# A nanobody interface with bacterial glutaredoxin

The target was a bacterial glutaredoxin: MKIQIYTTQICPFCTAAKQLLSSKALPFDEIKVDNNPNLRAEMERLSGQYTVPQIWVSGSHVGGYTDLVECDRSGRLDAMLDD

The starting binder was a nanobody (VHH): QVQLVESGGGPVEAGGSLRLSCAASGRTVSGLYMAWFRQAPGKEREFLSVLVWEINVYSIADSVKGRFTMSRDPAKITVYLQMNGLKPEDTAVYYCAAGWGSDSDFGGDEKYYDDWGQGTQVTVSS

In silico complex, binder last:
Amino acid sequence: MKIQIYTTQICPFCTAAKQLLSSKALPFDEIKVDNNPNLRAEMERLSGQYTVPQIWVSGSHVGGYTDLVECDRSGRLDAMLDD
Amino acid sequence: QVQLVESGGGPVEAGGSLRLSCAASGRTVSGLYMAWFRQAPGKEREFLSVLVWEINVYSIADSVKGRFTMSRDPAKITVYLQMNGLKPEDTAVYYCAAGWGSDSDFGGDEKYYDDWGQGTQVTVSS
Repeated sequence: MKIQIYTTQICPFCTAAKQLLSSKALPFDEIKVDNNPNLRAEMERLSGQYTVPQIWVSGSHVGGYTDLVECDRSGRLDAMLDD
Repeated sequence: QVQLVESGGGPVEAGGSLRLSCAASGRTVSGLYMAWFRQAPGKEREFLSVLVWEINVYSIADSVKGRFTMSRDPAKITVYLQMNGLKPEDTAVYYCAAGWGSDSDFGGDEKYYDDWGQGTQVTVSS
């Protein structure tokens, strides 16, 4: 899918990010990093961030929940998906 | 820092429901997250749920998913734990906790919570 999101099980911002994507009927791959330090480290290497959520759209790193909200509000999310 | 007061505990029959409340008083809601924990006699304190105030979104532990939900009252600094389908093993002291920050996955560990209520007893009879 064009959207990937790294999450943990106990993560209200992850829940909010998934709710935003679902509200726009946007499918996504969820990558759960719970109890997986190698996968968490890979996320940090790719994003430069240790925290979840981390979101990619069409291969470009968007950031966390707040970044996704701004990406959507500005129209950039829709533009990235039209590619 | 905030002061937390839980209420709504008490005796209940198995299969019944309770709604716990936790009222916060104090300073700012900026960066506030509020949680419910419980502790049964002789057991470690167990994480149940955490809500991030600003976005009004919560996460809940698998052990109570489908039976417990969390919510807030936007008119006051109060969170709720709605507990349905109660079982004798839900018998515990229920604690409200509050923490501060932008850390997005701080849910299950007690060390991330700065302020704790005194707790409210829930007793589920068979």

Residues are numbered sequentially along each chain, not by an antibody scheme. All structures and binding effects described here are computed predictions, not measurements.

The site on the target comprised loop residues Thr8, Gln9, Ile10, Cys11, Tyr50, Thr51 and Val52, and helical residues Pro12, Phe13, Thr15, Ala16, Gln19, Arg40 and Tyr65. The starting binder met it with CDR2, CDR3 and two framework residues: Phe47 lay against target Ile10, and Asp62 formed a hydrogen bond with target Gln9. Each candidate was made from, and compared with, the baseline, meaning the best design up to that point.

## The CDR2 and CDR3 contact surfaces

The first candidate combined V50M, S104F and D105T. As far as predicted binding went, the combination was detrimental. In the baseline, binder Val50 rested on target Pro12, and binder Ser104 touched target Phe13 and hydrogen bonded to the backbone of target Val52. Binder Asp105 lay against that valine and formed a salt bridge with target Arg40. The mutations enlarged two side chains and removed a charge, but no reliable pose emerged, and the loss could not be assigned to any one of them.

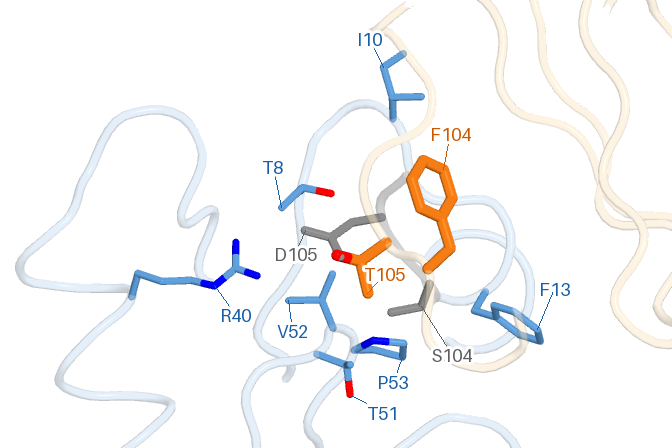
D105T and S104F near target Ile10, Phe13, Arg40 and Val52, with old side chains in gray, new ones in orange and target residues in blue. These views use one predicted model apiece and draw its polar contacts as dashes; a bond that most other predictions lack is treated as absent in the text.

If V57T and G108P were made together, binding was likely to be comparable, so the baseline stayed. Threonine is shaped like valine, and binder Thr57 kept the contacts with target Pro12, Thr15 and Ala16. Binder Pro108 settled against target Ile10, which glycine had only grazed. Elsewhere, binder Ile55 reached target Tyr65, while binder Asp105 lost its contact with target Val52.

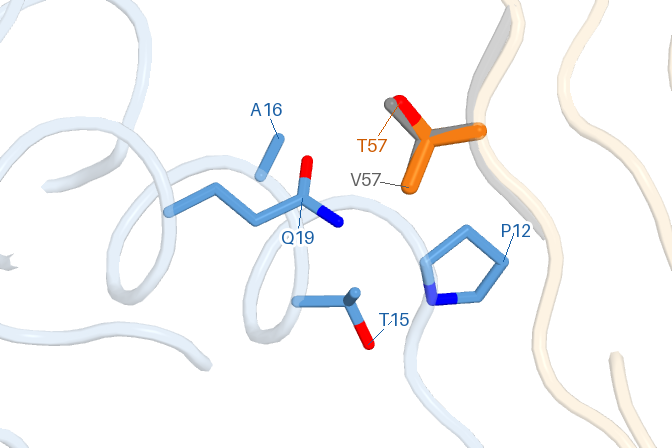
V57T beside target Pro12, Thr15, Ala16 and Gln19.

On this prediction, S102K made binding essentially no different, and it was not kept. Binder Ser102 had no stable contact with the target, and the longer lysine only brushed target Phe13. A new hydrogen bond from binder Asp103 to target Thr66 brought no evident benefit.

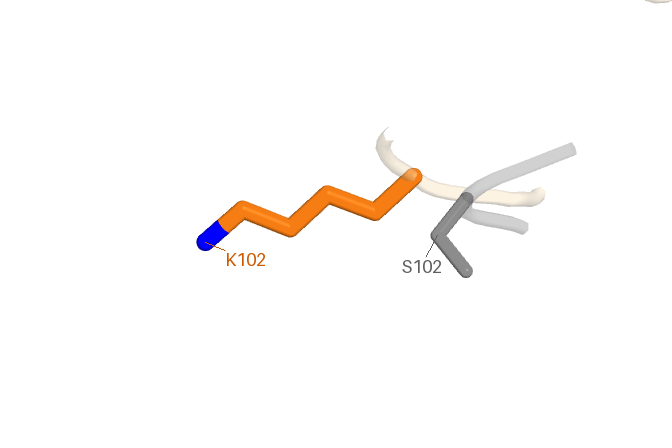
S102K, with no target residue near enough to be drawn.

D105K was expected to weaken the complex with the target. It replaced the binder aspartate that paired with target Arg40 and touched target Val52, and the candidate could not be placed on the target with confidence. The likely cause was charge reversal: lysine would remove the salt bridge and bring a positive charge toward the arginine.

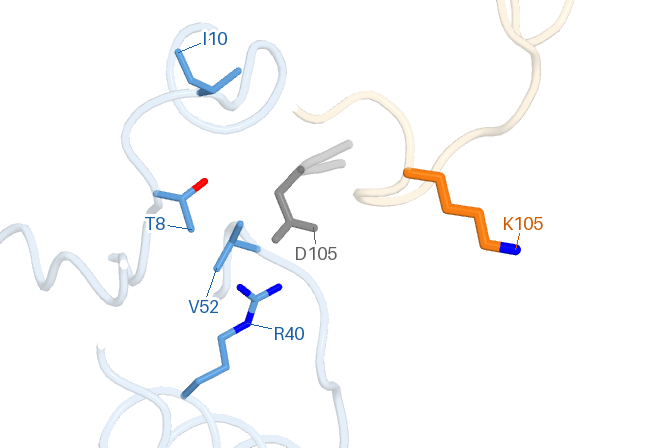
D105K laid onto the baseline's pose, near target Thr8, Ile10, Arg40 and Val52.

## Around target Ile10 and Pro12

G107Y was predicted to be favorable for binding and entered the baseline. Binder Gly107 had made only glancing contact with target Ile10, whereas the tyrosine packed against target Pro12. Aromatic rings pair well with proline rings, which plausibly explained the gain. Binder Asp105 also adjusted, trading its packing against target Val52 for a hydrogen bond to that residue's backbone and a contact with target Thr51.

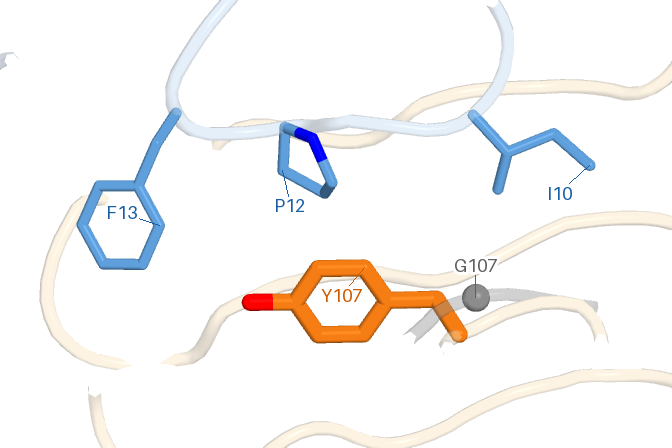
G107Y beside target Ile10, Pro12 and Phe13.

After V50T and Y58R, the predicted affinity was much lower. Binder Val50 had packed against target Pro12, while binder Tyr58 had only skimmed target Pro12 and Thr15. A hydroxyl in a nonpolar contact and a new positive charge nearby were both possible liabilities, but the candidate gave no dependable pose and the two effects could not be separated.

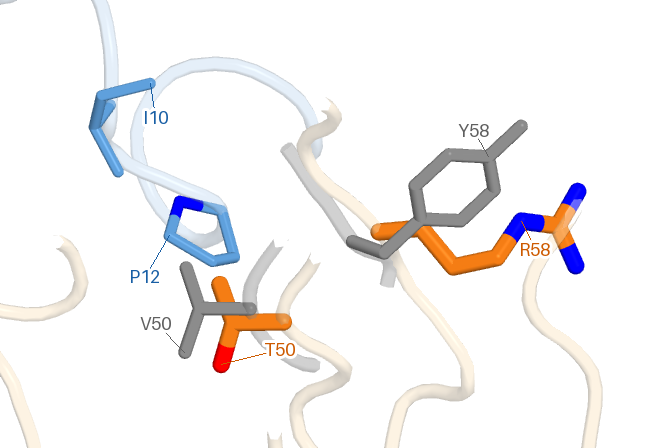
V50T and Y58R with target Ile10 and Pro12.

As far as predicted binding went, V57T with Y112G was beneficial, and both mutations joined the baseline. Binder Thr57 touched the same target residues as valine had (Pro12, Thr15 and Ala16), and binder position 112 had no stable target contact before or after. Binder Ile55 gained a contact with target Pro12, while binder Asp105 lost its contact with target Thr51 and its backbone hydrogen bond to target Val52. These changes did not clearly explain the improvement. An indirect effect of Y112G on the shape of CDR3 was possible, but that mutation was not tested alone.

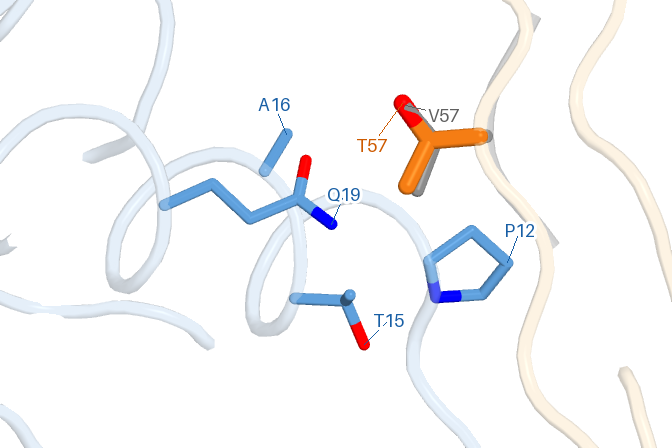
V57T facing target Pro12, Thr15, Ala16 and Gln19.

## The stretch from target Gln9 to Ala16

If Y58W, S59L and G108E were made together, binding was likely to be much poorer. Binder Ser59 had packed against target Ile10 and Pro12 and hydrogen bonded to target Thr15 and the backbone of target Cys11. Leucine touched all four residues, but its side chain could form neither bond. Binder Trp58 lost the tyrosine's faint contacts, and binder Glu108 lay against the nonpolar target Ile10. Binder Thr57 also lost contact with target Ala16, and binder Asp62 lost its hydrogen bond to target Gln9. The missing hydrogen bonds were a plausible cause, although no single mutation was isolated.

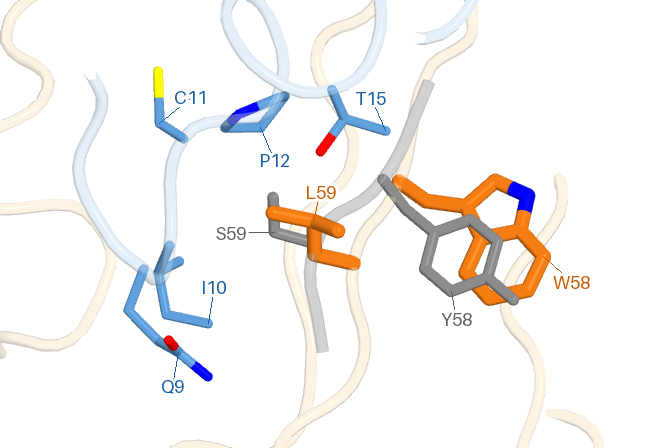
S59L and Y58W along target Gln9, Ile10, Cys11, Pro12 and Thr15.

On this prediction, T57I, Y58F and G108P together made binding stronger, and all three were carried forward. Binder Ile57 offered a larger, wholly nonpolar side chain to the same target Pro12, Thr15 and Ala16. Binder Phe58 only grazed target Pro12. Binder Pro108 turned glycine's marginal contact with target Ile10 into packing and may have stiffened CDR3. Binder Ser104 gained a contact with target Cys11, while binder Ser59 lost its hydrogen bond to target Thr15. Better nonpolar packing was a reasonable explanation for the set, though G108P had given no net gain when paired with V57T earlier.

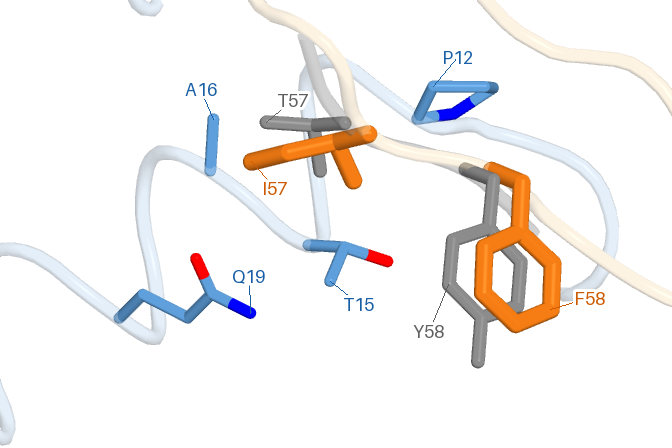
T57I and Y58F near target Pro12, Thr15, Ala16 and Gln19.

## CDR3 positions 107 and 108

Y107I was expected to weaken the complex considerably. Binder Tyr107 had rested on target Pro12, but isoleucine held no stable target contact, and binder Ser104 came away from target Cys11. Being hydrophobic was apparently not enough here: the shorter, branched side chain probably lacked the reach and flat face of the ring.

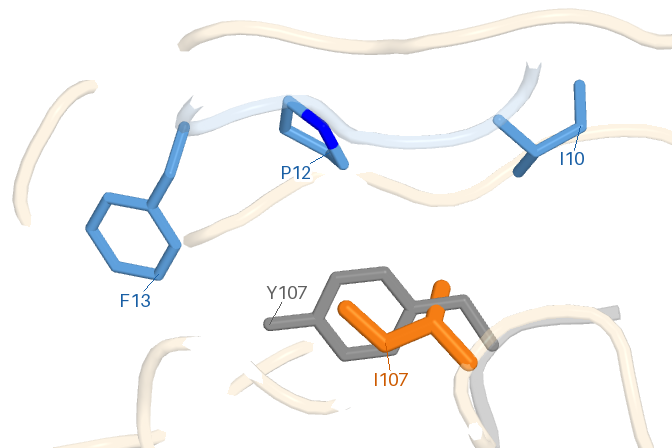
Y107I beside target Ile10, Pro12 and Phe13.

P108R was predicted to be unfavorable for binding. Like the proline, binder Arg108 packed against target Ile10, and it added a hydrogen bond to target Gln9, but binder Ser104 lost its contact with target Cys11. The extra bond may not have repaid the cost of replacing a compact, rigid residue with a flexible, charged one.

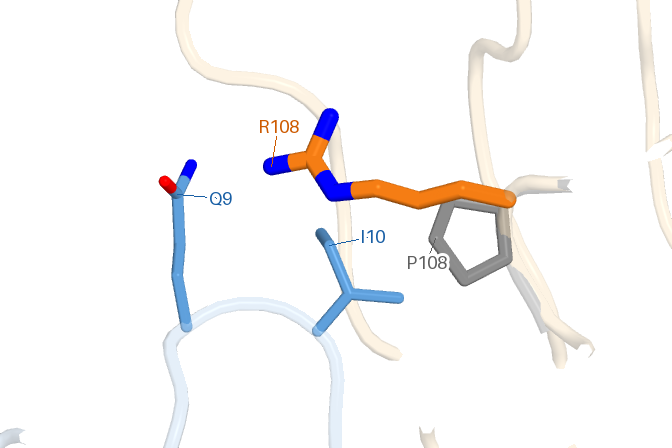
P108R beside target Gln9 and Ile10.

## The patch on target Pro12 and Phe13

After V52N and D103L, the predicted affinity was far lower. Binder Asn52 still touched target Pro12 and Phe13, but placed a polar amide where valine had offered a nonpolar surface. Binder Leu103 lost the aspartate's slight contact with target Thr51. The pose shifted, separating binder Ile55 from target Pro12 and binder Ser104 from target Cys11. A poor chemical match at binder position 52 was plausible, though D103L may have contributed.

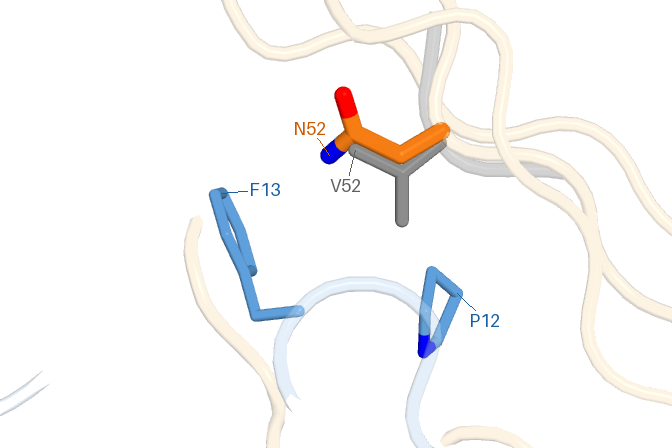
V52N against target Pro12 and Phe13.

As far as predicted binding went, V52K, I55V and S102A were strongly detrimental as a set. Binder Val52 and Ile55 had covered target Pro12 and Phe13, and binder Ser102 by now also touched target Phe13. The candidate had no trustworthy pose. Putting a charge into this nonpolar patch while trimming the neighboring side chains probably disrupted it, but the individual contributions were unknown.

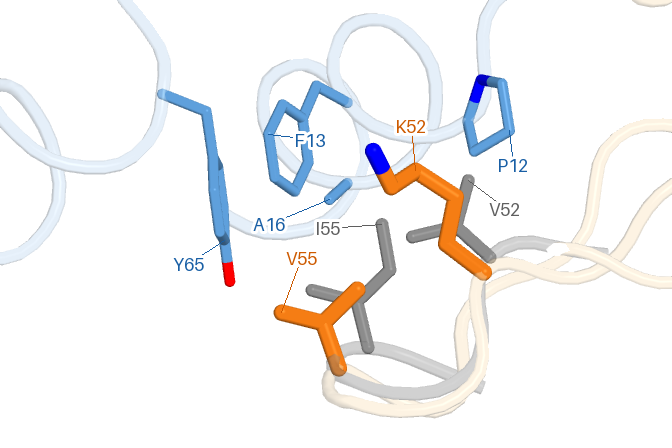
I55V and V52K near target Pro12, Phe13, Ala16 and Tyr65.

If I57T, W100Y and Y107D were made together, binding was likely to be far poorer. Binder Thr57 kept the contacts with target Pro12 and Thr15 but not with Ala16. Binder Asp107 lost the tyrosine's contact with target Pro12, and binder position 100 had no stable target contact either way. Binder Asp103 and Phe106 gained contacts with target Phe13 and Pro12, respectively, while binder Ser104 left target Cys11. Losing the ring at 107 was a likely contributor, given the result for Y107I alone.

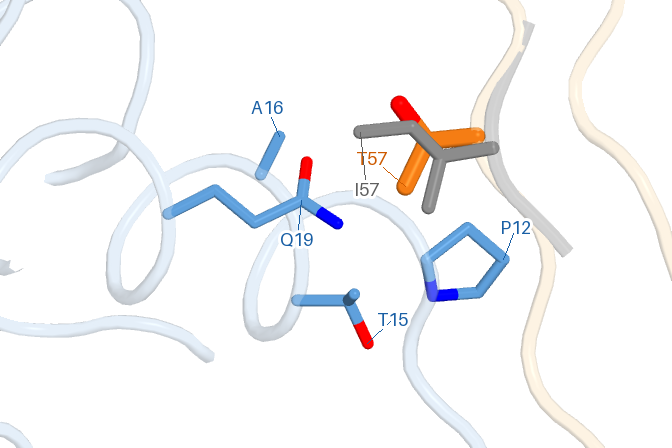
I57T beside target Pro12, Thr15, Ala16 and Gln19.

## Side chains flanking target Cys11 and Pro12

On this prediction, V50M with S104V made binding much weaker. Binder Met50 kept valine's contact with target Pro12 and also reached target Ile10. Binder Val104 lay against target Val52, whereas serine had lain against target Cys11. Both new side chains were larger, so crowding was possible, but the contacts did not reveal which was responsible.

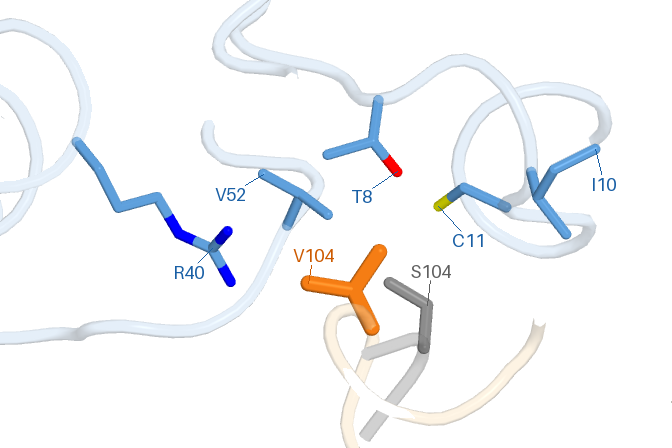
S104V near target Thr8, Ile10, Cys11, Arg40 and Val52.

F58Y was expected to leave the complex about as stable as before, so binder Phe58 was retained. Both rings only skimmed target Pro12, and the hydroxyl seemed to matter little. This reversal suggested that the earlier gain from T57I, Y58F and G108P had come mainly from T57I, G108P or both.

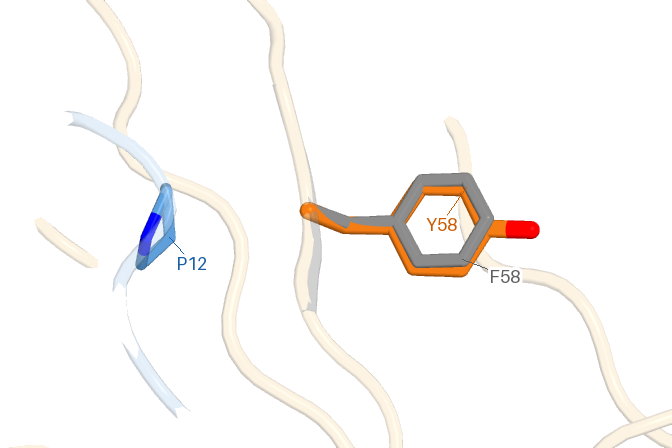
F58Y near target Pro12.

## The resulting design

The best design overall was the candidate that introduced T57I, Y58F and G108P: QVQLVESGGGPVEAGGSLRLSCAASGRTVSGLYMAWFRQAPGKEREFLSVLVWEINIFSIADSVKGRFTMSRDPAKITVYLQMNGLKPEDTAVYYCAAGWGSDSDFYPDEKGYDDWGQGTQVTVSS

It differed from the start by V57I, Y58F, G107Y, G108P and Y112G. It was predicted to bind far better than the starting nanobody, and its interface was modelled with confidence.

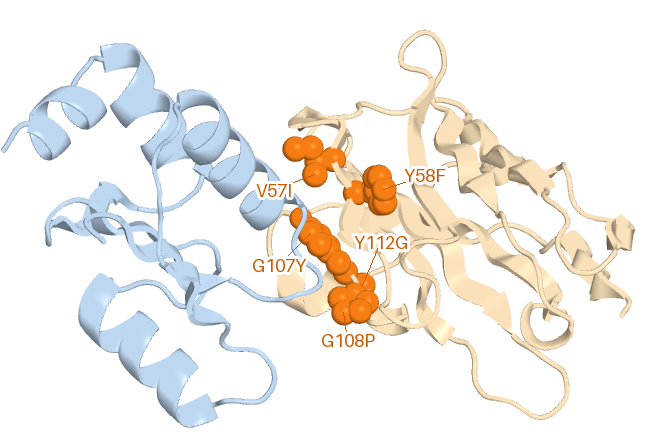
The whole final complex, with the target in pale blue, the binder in pale orange and the side chains that differ from the start as orange spheres.

## What the target wants from a binder

The predictions favored close, mostly nonpolar coverage of target Ile10, Pro12 and Phe13. On the binder, that meant valines at 50 and 52, isoleucines at 55 and 57, and Phe47 and Pro108 against target Ile10. The clearest single preference was for tyrosine at binder position 107, against target Pro12. Binder position 58 accepted phenylalanine or tyrosine, and 102 tolerated lysine when tested.

The favored design also kept a few polar partners: binder Asp105 for target Arg40, binder Ser59 for the backbone of target Cys11, and binder Asp62 for target Gln9. Binder position 104, beside target Cys11, remained a small serine.

The predictions argued directly against lysine at binder position 105, isoleucine at 107 and arginine at 108. With less certainty, because the mutations came in groups, they disfavored polar or charged residues at 50, 52 and 107, and bulkier ones at 50, 59 and 104. Added contacts did not by themselves improve predicted binding, which appeared to depend more on side chains suiting the shape and chemistry of the surface beneath them.